The starting design is a minibinder of two helices, modelled against a ferritin family protein from Betaproteobacteria.

Target: MSEGSTQDQPINSLGVLLAHALAMETDAAERYGELADQMEMHRKADVAGIFRRLAKAEQKHLDELEEMCAEMDLPHIAPWDFKWGGESPEAIAVDRVSYQMSVKGAVLLALHHEKLAYGFYSHVANQTSDGEVRRLARQFADEELQHVAWLEEWRDKCGPDDEKPFDDPDPPLSQE

Starting design: GITPEERQSLEKYYRKKREAMEYLVIRAEMSGDPELVRAAALFAELELERVKRKLLEWIRLKNQ

This is the structural model for those sequences.
């Protein structure tokens, strides 16, 4: 008998895979929009632009998923029944909030979520007995890996100023 | 409609999320850093609003 965790059971249904993808991509698009708003609030327009582009990419992927699902009766999975197989890509670990206090912190938070998404799809592809689920999960994993690579490039560009907590917006011209 | 078992699961799911956000805010308060407290409070508010939207959408779909 398994340890009783439904999160370790393989996903062998295309509908179940797509329901998970829809939930995760919806959450990702919302979170990237929130990060972009935060960067704009702190006058980091170039970084906000990165998160805006990621939000658009996730929304485009979400639109493609919805089109793919248009003729399907997808299962209505309760939020507590998803088979994430580990830490949920939808959840932010509570000890990560300090990352929102700096440019580098926001990039690391986004990178963490993208790695969880990649890990989820890779796990599905490795555990499924269904050939279509495997093929599509690998496709989704490859797409998430592109986001990981892009965010790793930005992480590596961060300097000491990007590690500092955000200042109060009122003194943008003072030396911080 | 929502079965009693589903209601119990929903309430447990939401309670766990709420308790995690309360813990996060408490940790921020213990730091003594008011900027971290403000960030944690905003994060907690947005996260719980997102959780509520997910639950309401599931309820809506269940009633179809």
């Amino acid at each position: 008998m398994s340890e009783g965790s439904t999160q370790d059971q393989p996903i062998n249904s295309l509908g179940v895979l797509l329901a998970h993808a829809l939930a995760m991509e919806t959450d990702a698009a919302e979170r990237y929009g929130e990060l972009a708003d935060q960067m704009e609030m702190h006058r980091k327009a170039d970084v906000a632009g990165i998160f805006r582009r990621l939000a658009k990419a996730e929304q485009k992927h979400l639109d493609e998923l919805e089109e793919m699902c248009a003729e399907m009766d997808l299962p209505h999975i309760a939020p507590w029944d998803f088979k994430w197989g580990g830490e949920s890509p939808e959840a932010i670990a509570v000890d990560r909030v300090s990352y929102q206090m700096s440019v580098k912190g926001a990039v690391l938070l986004a990178l963490h979520h993208e790695k969880l998404a990649y890990g989820f799809y890779s796990h599905v592809a490795n555990q499924t007995s269904d050939g279509e689920v495997r093929r599509l999960a690998r496709q989704f994993a490859d797409e998430e890996l592109q986001h990981v690579a892009w965010l790793e490039e930005w992480r590596d560009k961060c300097g000491p100023d990007d590690e500092k907590p955000f200042d109060d917006p009122d003194p943008p011209l003072s030396q911080e | 409609g929502i079965t009693p078992e589903e209601r119990q699961s929903l309430e447990k799911y939401y309670r766990k999320k709420r308790e995690a956000m309360e813990y996060l805010v408490i940790r921020a308060e213990m730091s003594g850093d008011p900027e971290l407290v403000r960030a944690a409070a905003l994060f907690a508010e947005l996260e719980l609003e997102r959780v509520k939207r997910k639950l309401l959408e599931w309820i809506r779909l269940k009633n179809q």

At one end, binder S9, L10, Y13, L55 and W58 gather around target W80. In the middle, binder E47, R50, R53 and R54's starting counterpart, a lysine, form salt bridges with a charged patch including target D27, E30, R31 and E34. At the other end, binder L24, L36, A39 and F43 cover the stretch from target I92 to M101.

All structures and outcomes here are computed predictions, untested by experiment. Each variant is made from the template, the best design so far, and compared with it.

Problem: What happens with P to A at position 4, K to E at 54, L to I at 55 and W to Y at 58?

Solution: The calculation disfavors this variant and cannot place it reliably. Binder K54 pairs with target D27 and E90, which glutamate would probably repel, but the mutations at 55 and 58 also alter contacts with target P79 and W80.

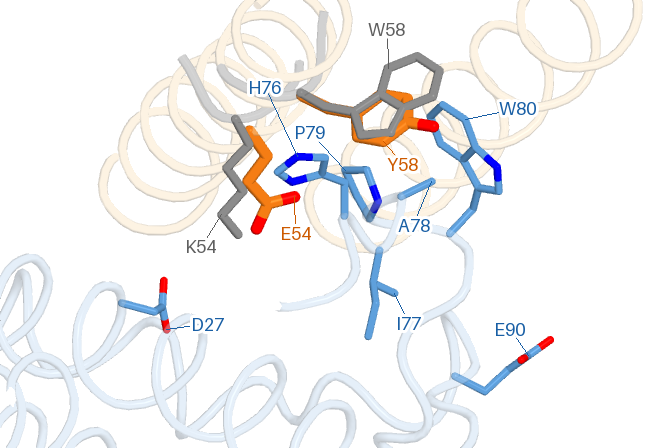
W to Y at 58 and K to E at 54 near target D27, P79, W80 and E90, with old side chains gray, new ones orange and target residues blue. Each close-up shows one of several predicted models, with close polar atoms joined by dashes; the text follows the consensus of the predictions, so the two can differ.

Problem: How about L to F at position 24, A to K at 39, K to R at 54 and L to Q at 61?

Solution: This set is strongly disfavored, and its placement is uncertain. Phenylalanine may crowd target V94 and V97, while lysine brings charge beside nonpolar target M101. Neither effect is isolated.

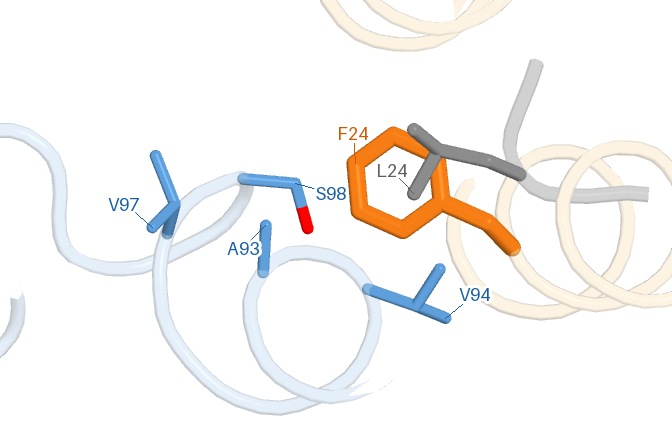
L to F at 24 beside target V94 and V97.

Problem: What does F to Q at position 43, in the second helix, do alone?

Solution: The calculation is about indifferent, so the template stays. Glutamine keeps the contact with target V97, loses target I92 and donates or accepts a hydrogen bond with target Q100. Binder A39 also leaves target M101. The gain and losses seem to cancel.

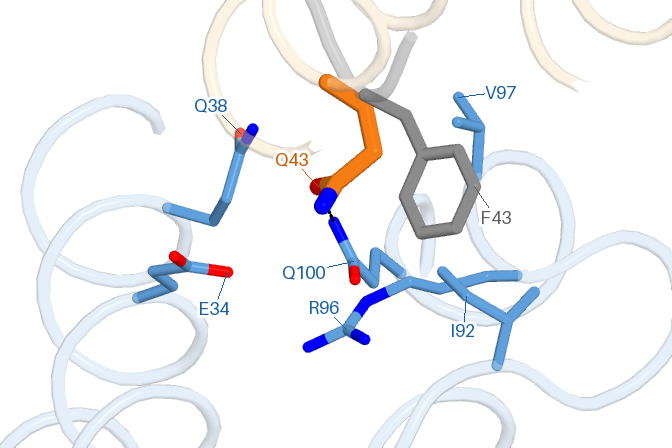
F to Q at 43 among target I92, V97 and Q100.

Problem: What if F to Q at position 43 comes with S to I at 9, A to M at 20 and K to R at 54?

Solution: The variant is favored and becomes the template. Binder I9 stays against target W80, Q43 bonds to target Q100, and M20 reaches target V94, which alanine does not. Binder R54 keeps target D27 and exchanges target E90 for E30. Since glutamine alone changes little, the gain probably needs some of its companions.

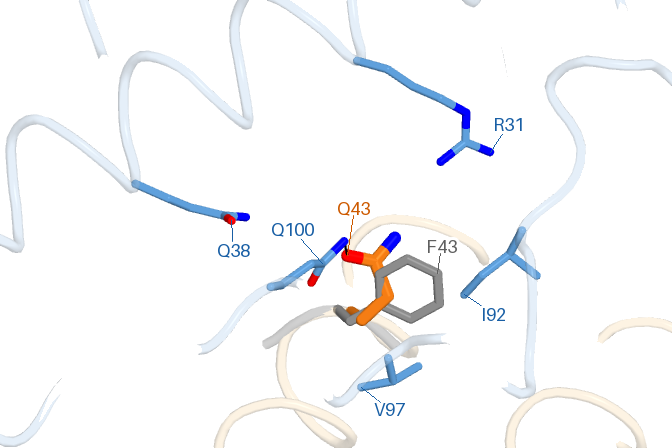
F to Q at 43 with target I92, V97 and Q100.

Problem: How does A to L at position 39, in the second helix, fare?

Solution: The calculation favors it, and leucine joins the template. Alanine touches only target M101, whereas leucine also reaches target V97 and Q100. The larger nonpolar side chain likely fills space that a methyl group leaves open.

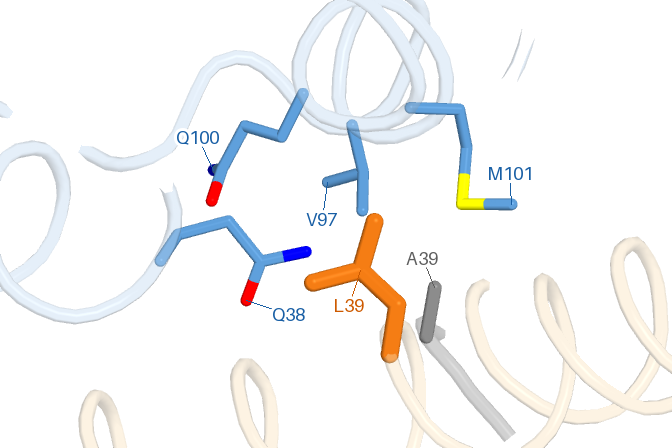
A to L at 39 beside target V97, Q100 and M101.

Problem: What follows from Y to R at position 13, K to E at 17 and L to K at 39?

Solution: These mutations are heavily disfavored, leaving no dependable pose. Two charges replace side chains lying against target P79, W80, V97 and M101, and binder K17's salt bridge to target E87 becomes a potential repulsion. Any of these could contribute.

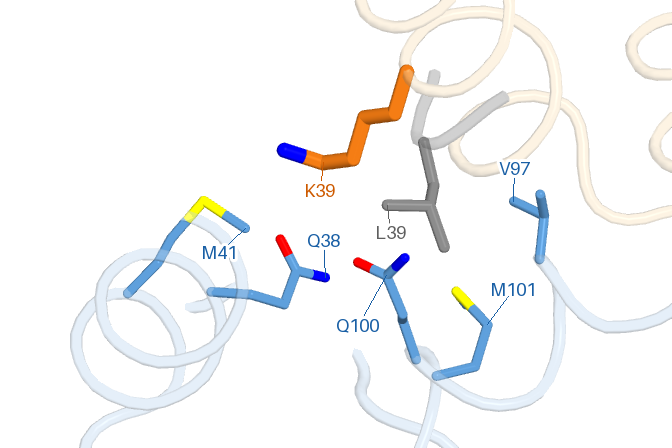
L to K at 39, overlaid on the earlier pose, near target V97, Q100 and M101.

Problem: What about W to M at position 58, late in the second helix?

Solution: It is strongly disfavored. Tryptophan covers target A78, P79 and W80, but methionine makes no lasting contact and the binder sits differently. The broad ring appears to anchor this end in a way a flexible chain cannot.

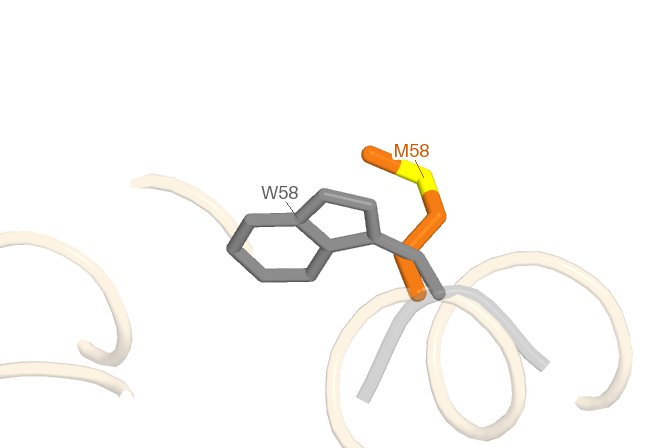
W to M at 58, with the old binder overlaid on the new pose and no target residue near enough to draw.

Problem: Where do D to A at position 33, E to D at 47, L to I at 55 and L to F at 61 lead?

Solution: The calculation disfavors them by a wide margin. The shorter binder D47 keeps the salt bridge to target R31 but loses target I92, and I55 only grazes target P79. Binder F61 still meets target H76, while A33 gives up a faint contact. Salt bridges to target E87 and E30 also disappear, so the damage looks widespread.

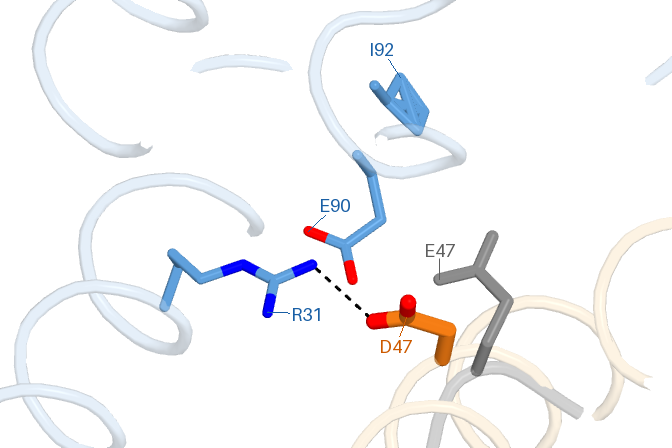
E to D at 47 near target R31 and I92.

Problem: How do Y to L at position 13, L to A at 39, A to R at 41 and L to R at 46 fare together?

Solution: They are strongly disfavored, and the model cannot settle on a placement. The variant removes the ring beside target W80, undoes the useful leucine at 39 and replaces the one against target E34. Lost nonpolar surface is a plausible cause.

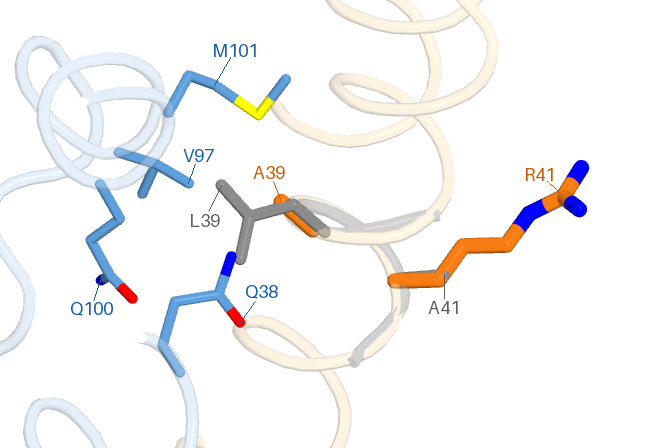
L to A at 39 and A to R at 41, overlaid on the earlier pose, near target V97, Q100 and M101.

Problem: What does L to I at position 55 do by itself?

Solution: Isoleucine is sharply disfavored. Leucine rests against target P79, while its isomer only brushes target P79 and W80, and distant contacts with target I92 and V97 slip. Branching next to the backbone may suit both this site and the helix less well.

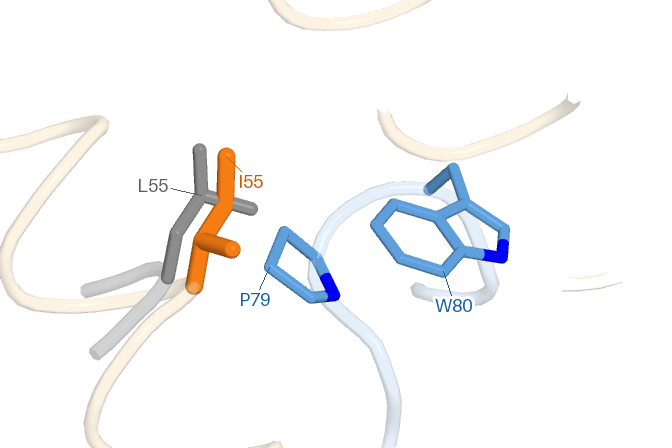
L to I at 55 beside target P79 and W80.

Problem: What is the effect of Y to K at position 13, in the first helix?

Solution: The calculation strongly disfavors it and yields no trustworthy pose. Tyrosine lies against the rings of target P79 and W80. Lysine lacks that flat face, as do the arginine and leucine tried earlier, suggesting that an aromatic ring matters here.

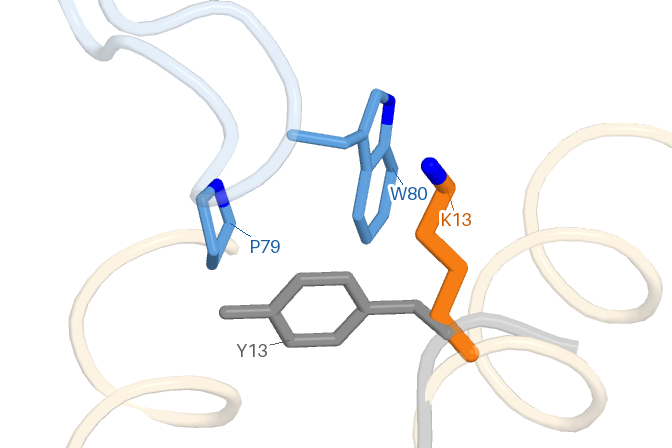
Y to K at 13, overlaid on the earlier pose, beside target P79 and W80.

Problem: What comes of M to I at position 21, R to D at 50 and W to N at 58?

Solution: The combination is heavily disfavored. The binder adopts another pose, with I21 scarcely reaching target I92 and neither D50 nor N58 holding a contact. Aspartate cannot replace arginine's salt bridges to target E30 and E34, though losing the tryptophan could suffice to explain the result.

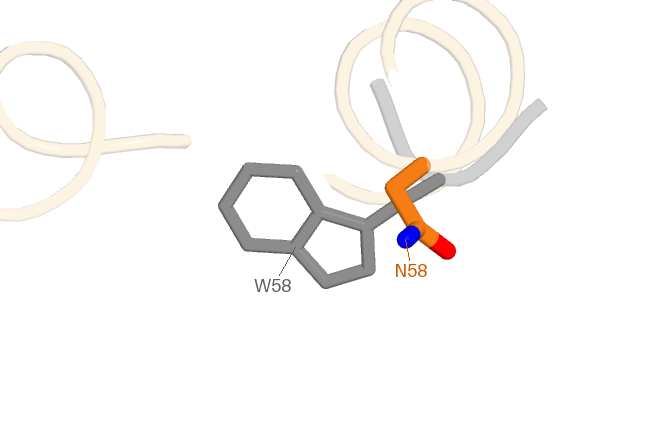
W to N at 58, with the old binder overlaid on the new pose and no target residue within drawing range.

Problem: What about L to M at position 24, L to F at 39 and W to L at 58?

Solution: This variant is strongly disfavored too, with its position left uncertain. All three sites stay hydrophobic, so shape probably matters, especially since leucine, like methionine, offers no ring to target P79 and W80.

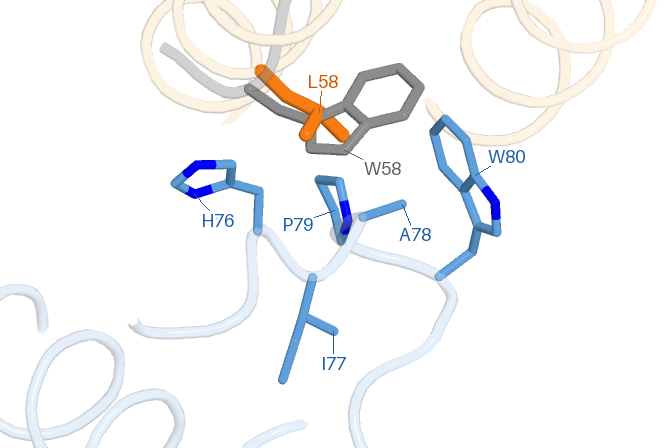
W to L at 58, overlaid on the earlier pose, near target A78, P79 and W80.

Problem: How does the calculation treat L to S at position 39, E to V at 47 and L to T at 61?

Solution: It strongly disfavors them and finds no reliable arrangement. Small polar residues replace leucines that meet target M101 and H76, and valine cannot pair with target R31. Their separate costs are unknown.

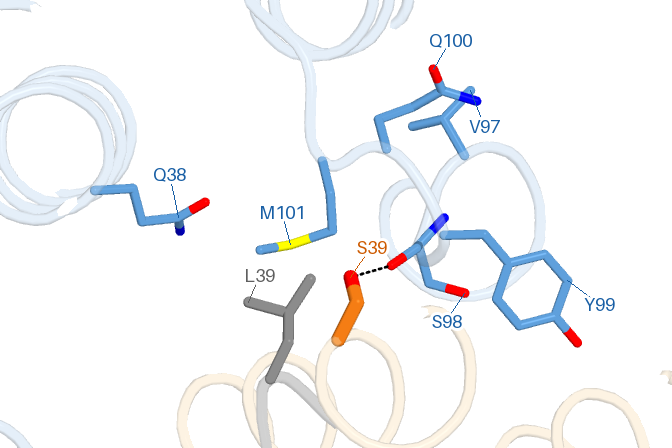
L to S at 39 near target V97, Q100 and M101.

Problem: What results from I to S at position 9, M to A at 20, L to A at 36 and Q to Y at 43?

Solution: The variant is disfavored. Serine still touches target W80, but the alanines let go of target V94, S98 and M101. Tyrosine loses the hydrogen bond to target Q100 and only skims target R31 and L35. The thinner coverage probably accounts for the decline.

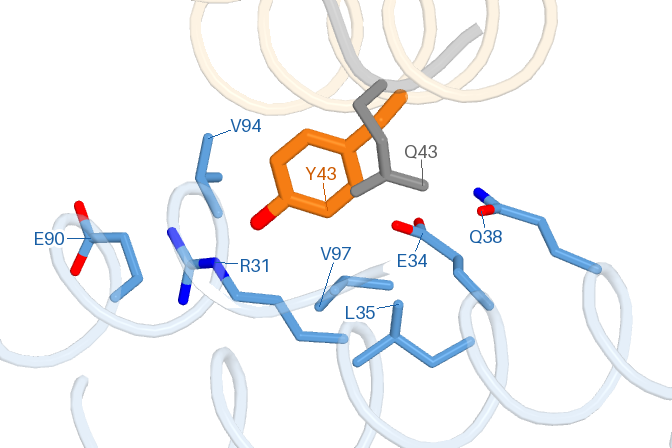
Q to Y at 43 near target R31, L35 and V97.

Problem: How do I to A at position 9, K to R at 16 and R to E at 38 fare?

Solution: They are favored, and all three enter the template. Binder A9 still meets target W80, and E38 lightly touches target H42. Binder R16 forms a salt bridge with target E87 that lysine does not, perhaps through its broader charged group. Binder Y23 and L24 gain contacts while L39 and Q43 lose some, so no single mutation earns the credit.

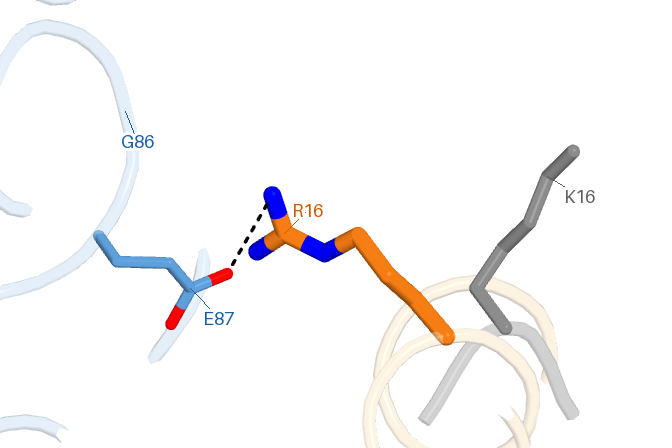
K to R at 16 beside target G86 and E87.

Problem: What happens with R to Q at position 16, K to S at 17, L to A at 24 and A to G at 40?

Solution: The calculation strongly disfavors the set. Both salt bridges to target E87 vanish, and binder A24 keeps target V94 but loses I92 and V97. Binder G40 grazes target V97 as alanine does, but may loosen the helix.

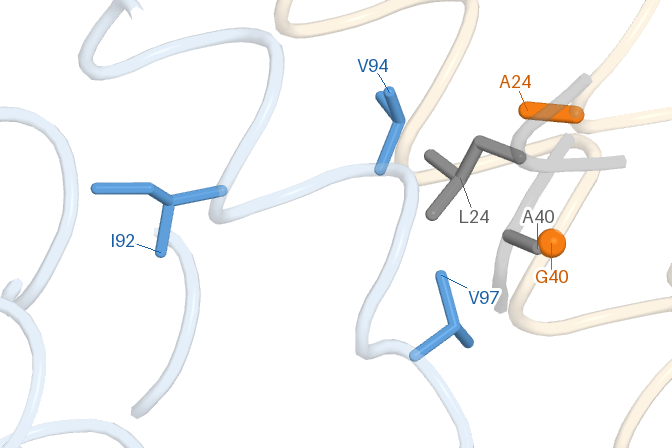
L to A at 24 and A to G at 40 near target I92, V94 and V97.

Problem: What does A to G at position 9, in the first helix, do?

Solution: Glycine is strongly disfavored. It hardly reaches target W80, which serine, isoleucine and alanine all contact. Even a small side chain seems to help, and glycine's flexibility may also weaken the helix.

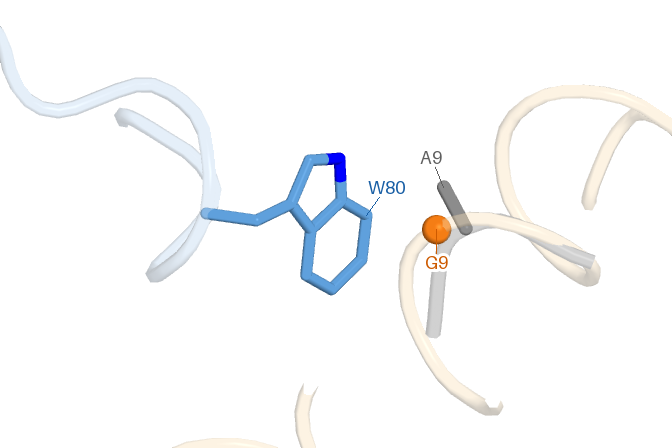
A to G at 9 beside target W80.

Problem: What follows from M to A at position 20, L to A at 36 and E to R at 38?

Solution: This variant is heavily disfavored. Binder A20 loses target E87 and V94, A36 gives up target V97, S98, Q100 and M101, and R38 leaves target H42. The pose shifts, and a new hydrogen bond from binder D33 to target Y99 apparently cannot compensate.

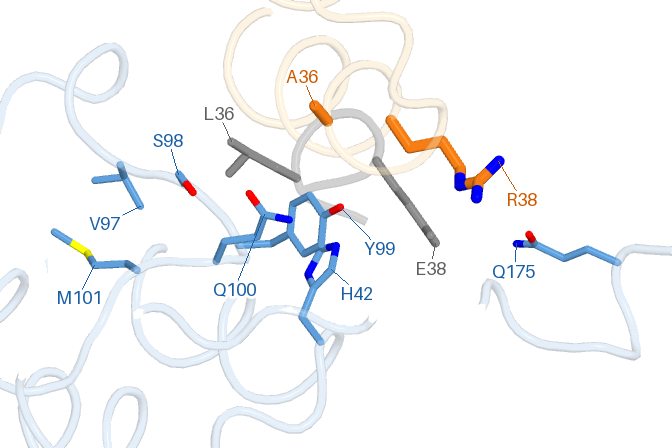
L to A at 36 and E to R at 38 near target H42, V97, Y99 and M101.

The best design overall is strongly favored over the start, and its predicted interface is confident. It carries binder A9, R16, M20, E38, L39, Q43 and R54.

Final design: GITPEERQALEKYYRRKREMMEYLVIRAEMSGDPELVELAALQAELELERVKRRLLEWIRLKNQ

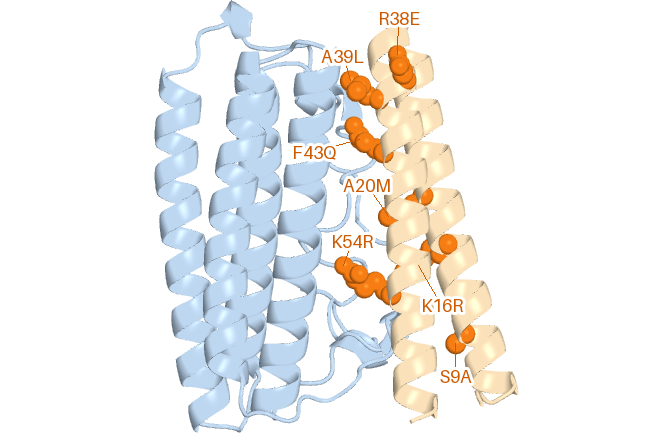
The final complex, with the target pale blue, the binder pale orange and side chains differing from the start as orange spheres.

Around target P79 and W80, the predictions favor a binder with Y13, W58, L55 and at least a methyl group at position 9. At the other end they favor leucine at 39, which in the final pose meets target Q38, M39, H42 and M101. Evidence from combined mutations also supports sizeable nonpolar side chains at binder positions 20, 21, 24 and 36, covering the stretch from target I92 to M101. Binder Q43 bonds to target Q100, though alone it fares about like phenylalanine.

The modelled charges are complementary: binder R16 and K17 face target E87, binder R50, R53 and R54 face the patch of target D27, E30 and E34, and binder E47 faces target R31. The predictions argue most directly against lysine at binder position 13, methionine at 58, isoleucine at 55 and glycine at 9. Less directly, they argue against reversing the paired charges or trimming the nonpolar contacts to alanine.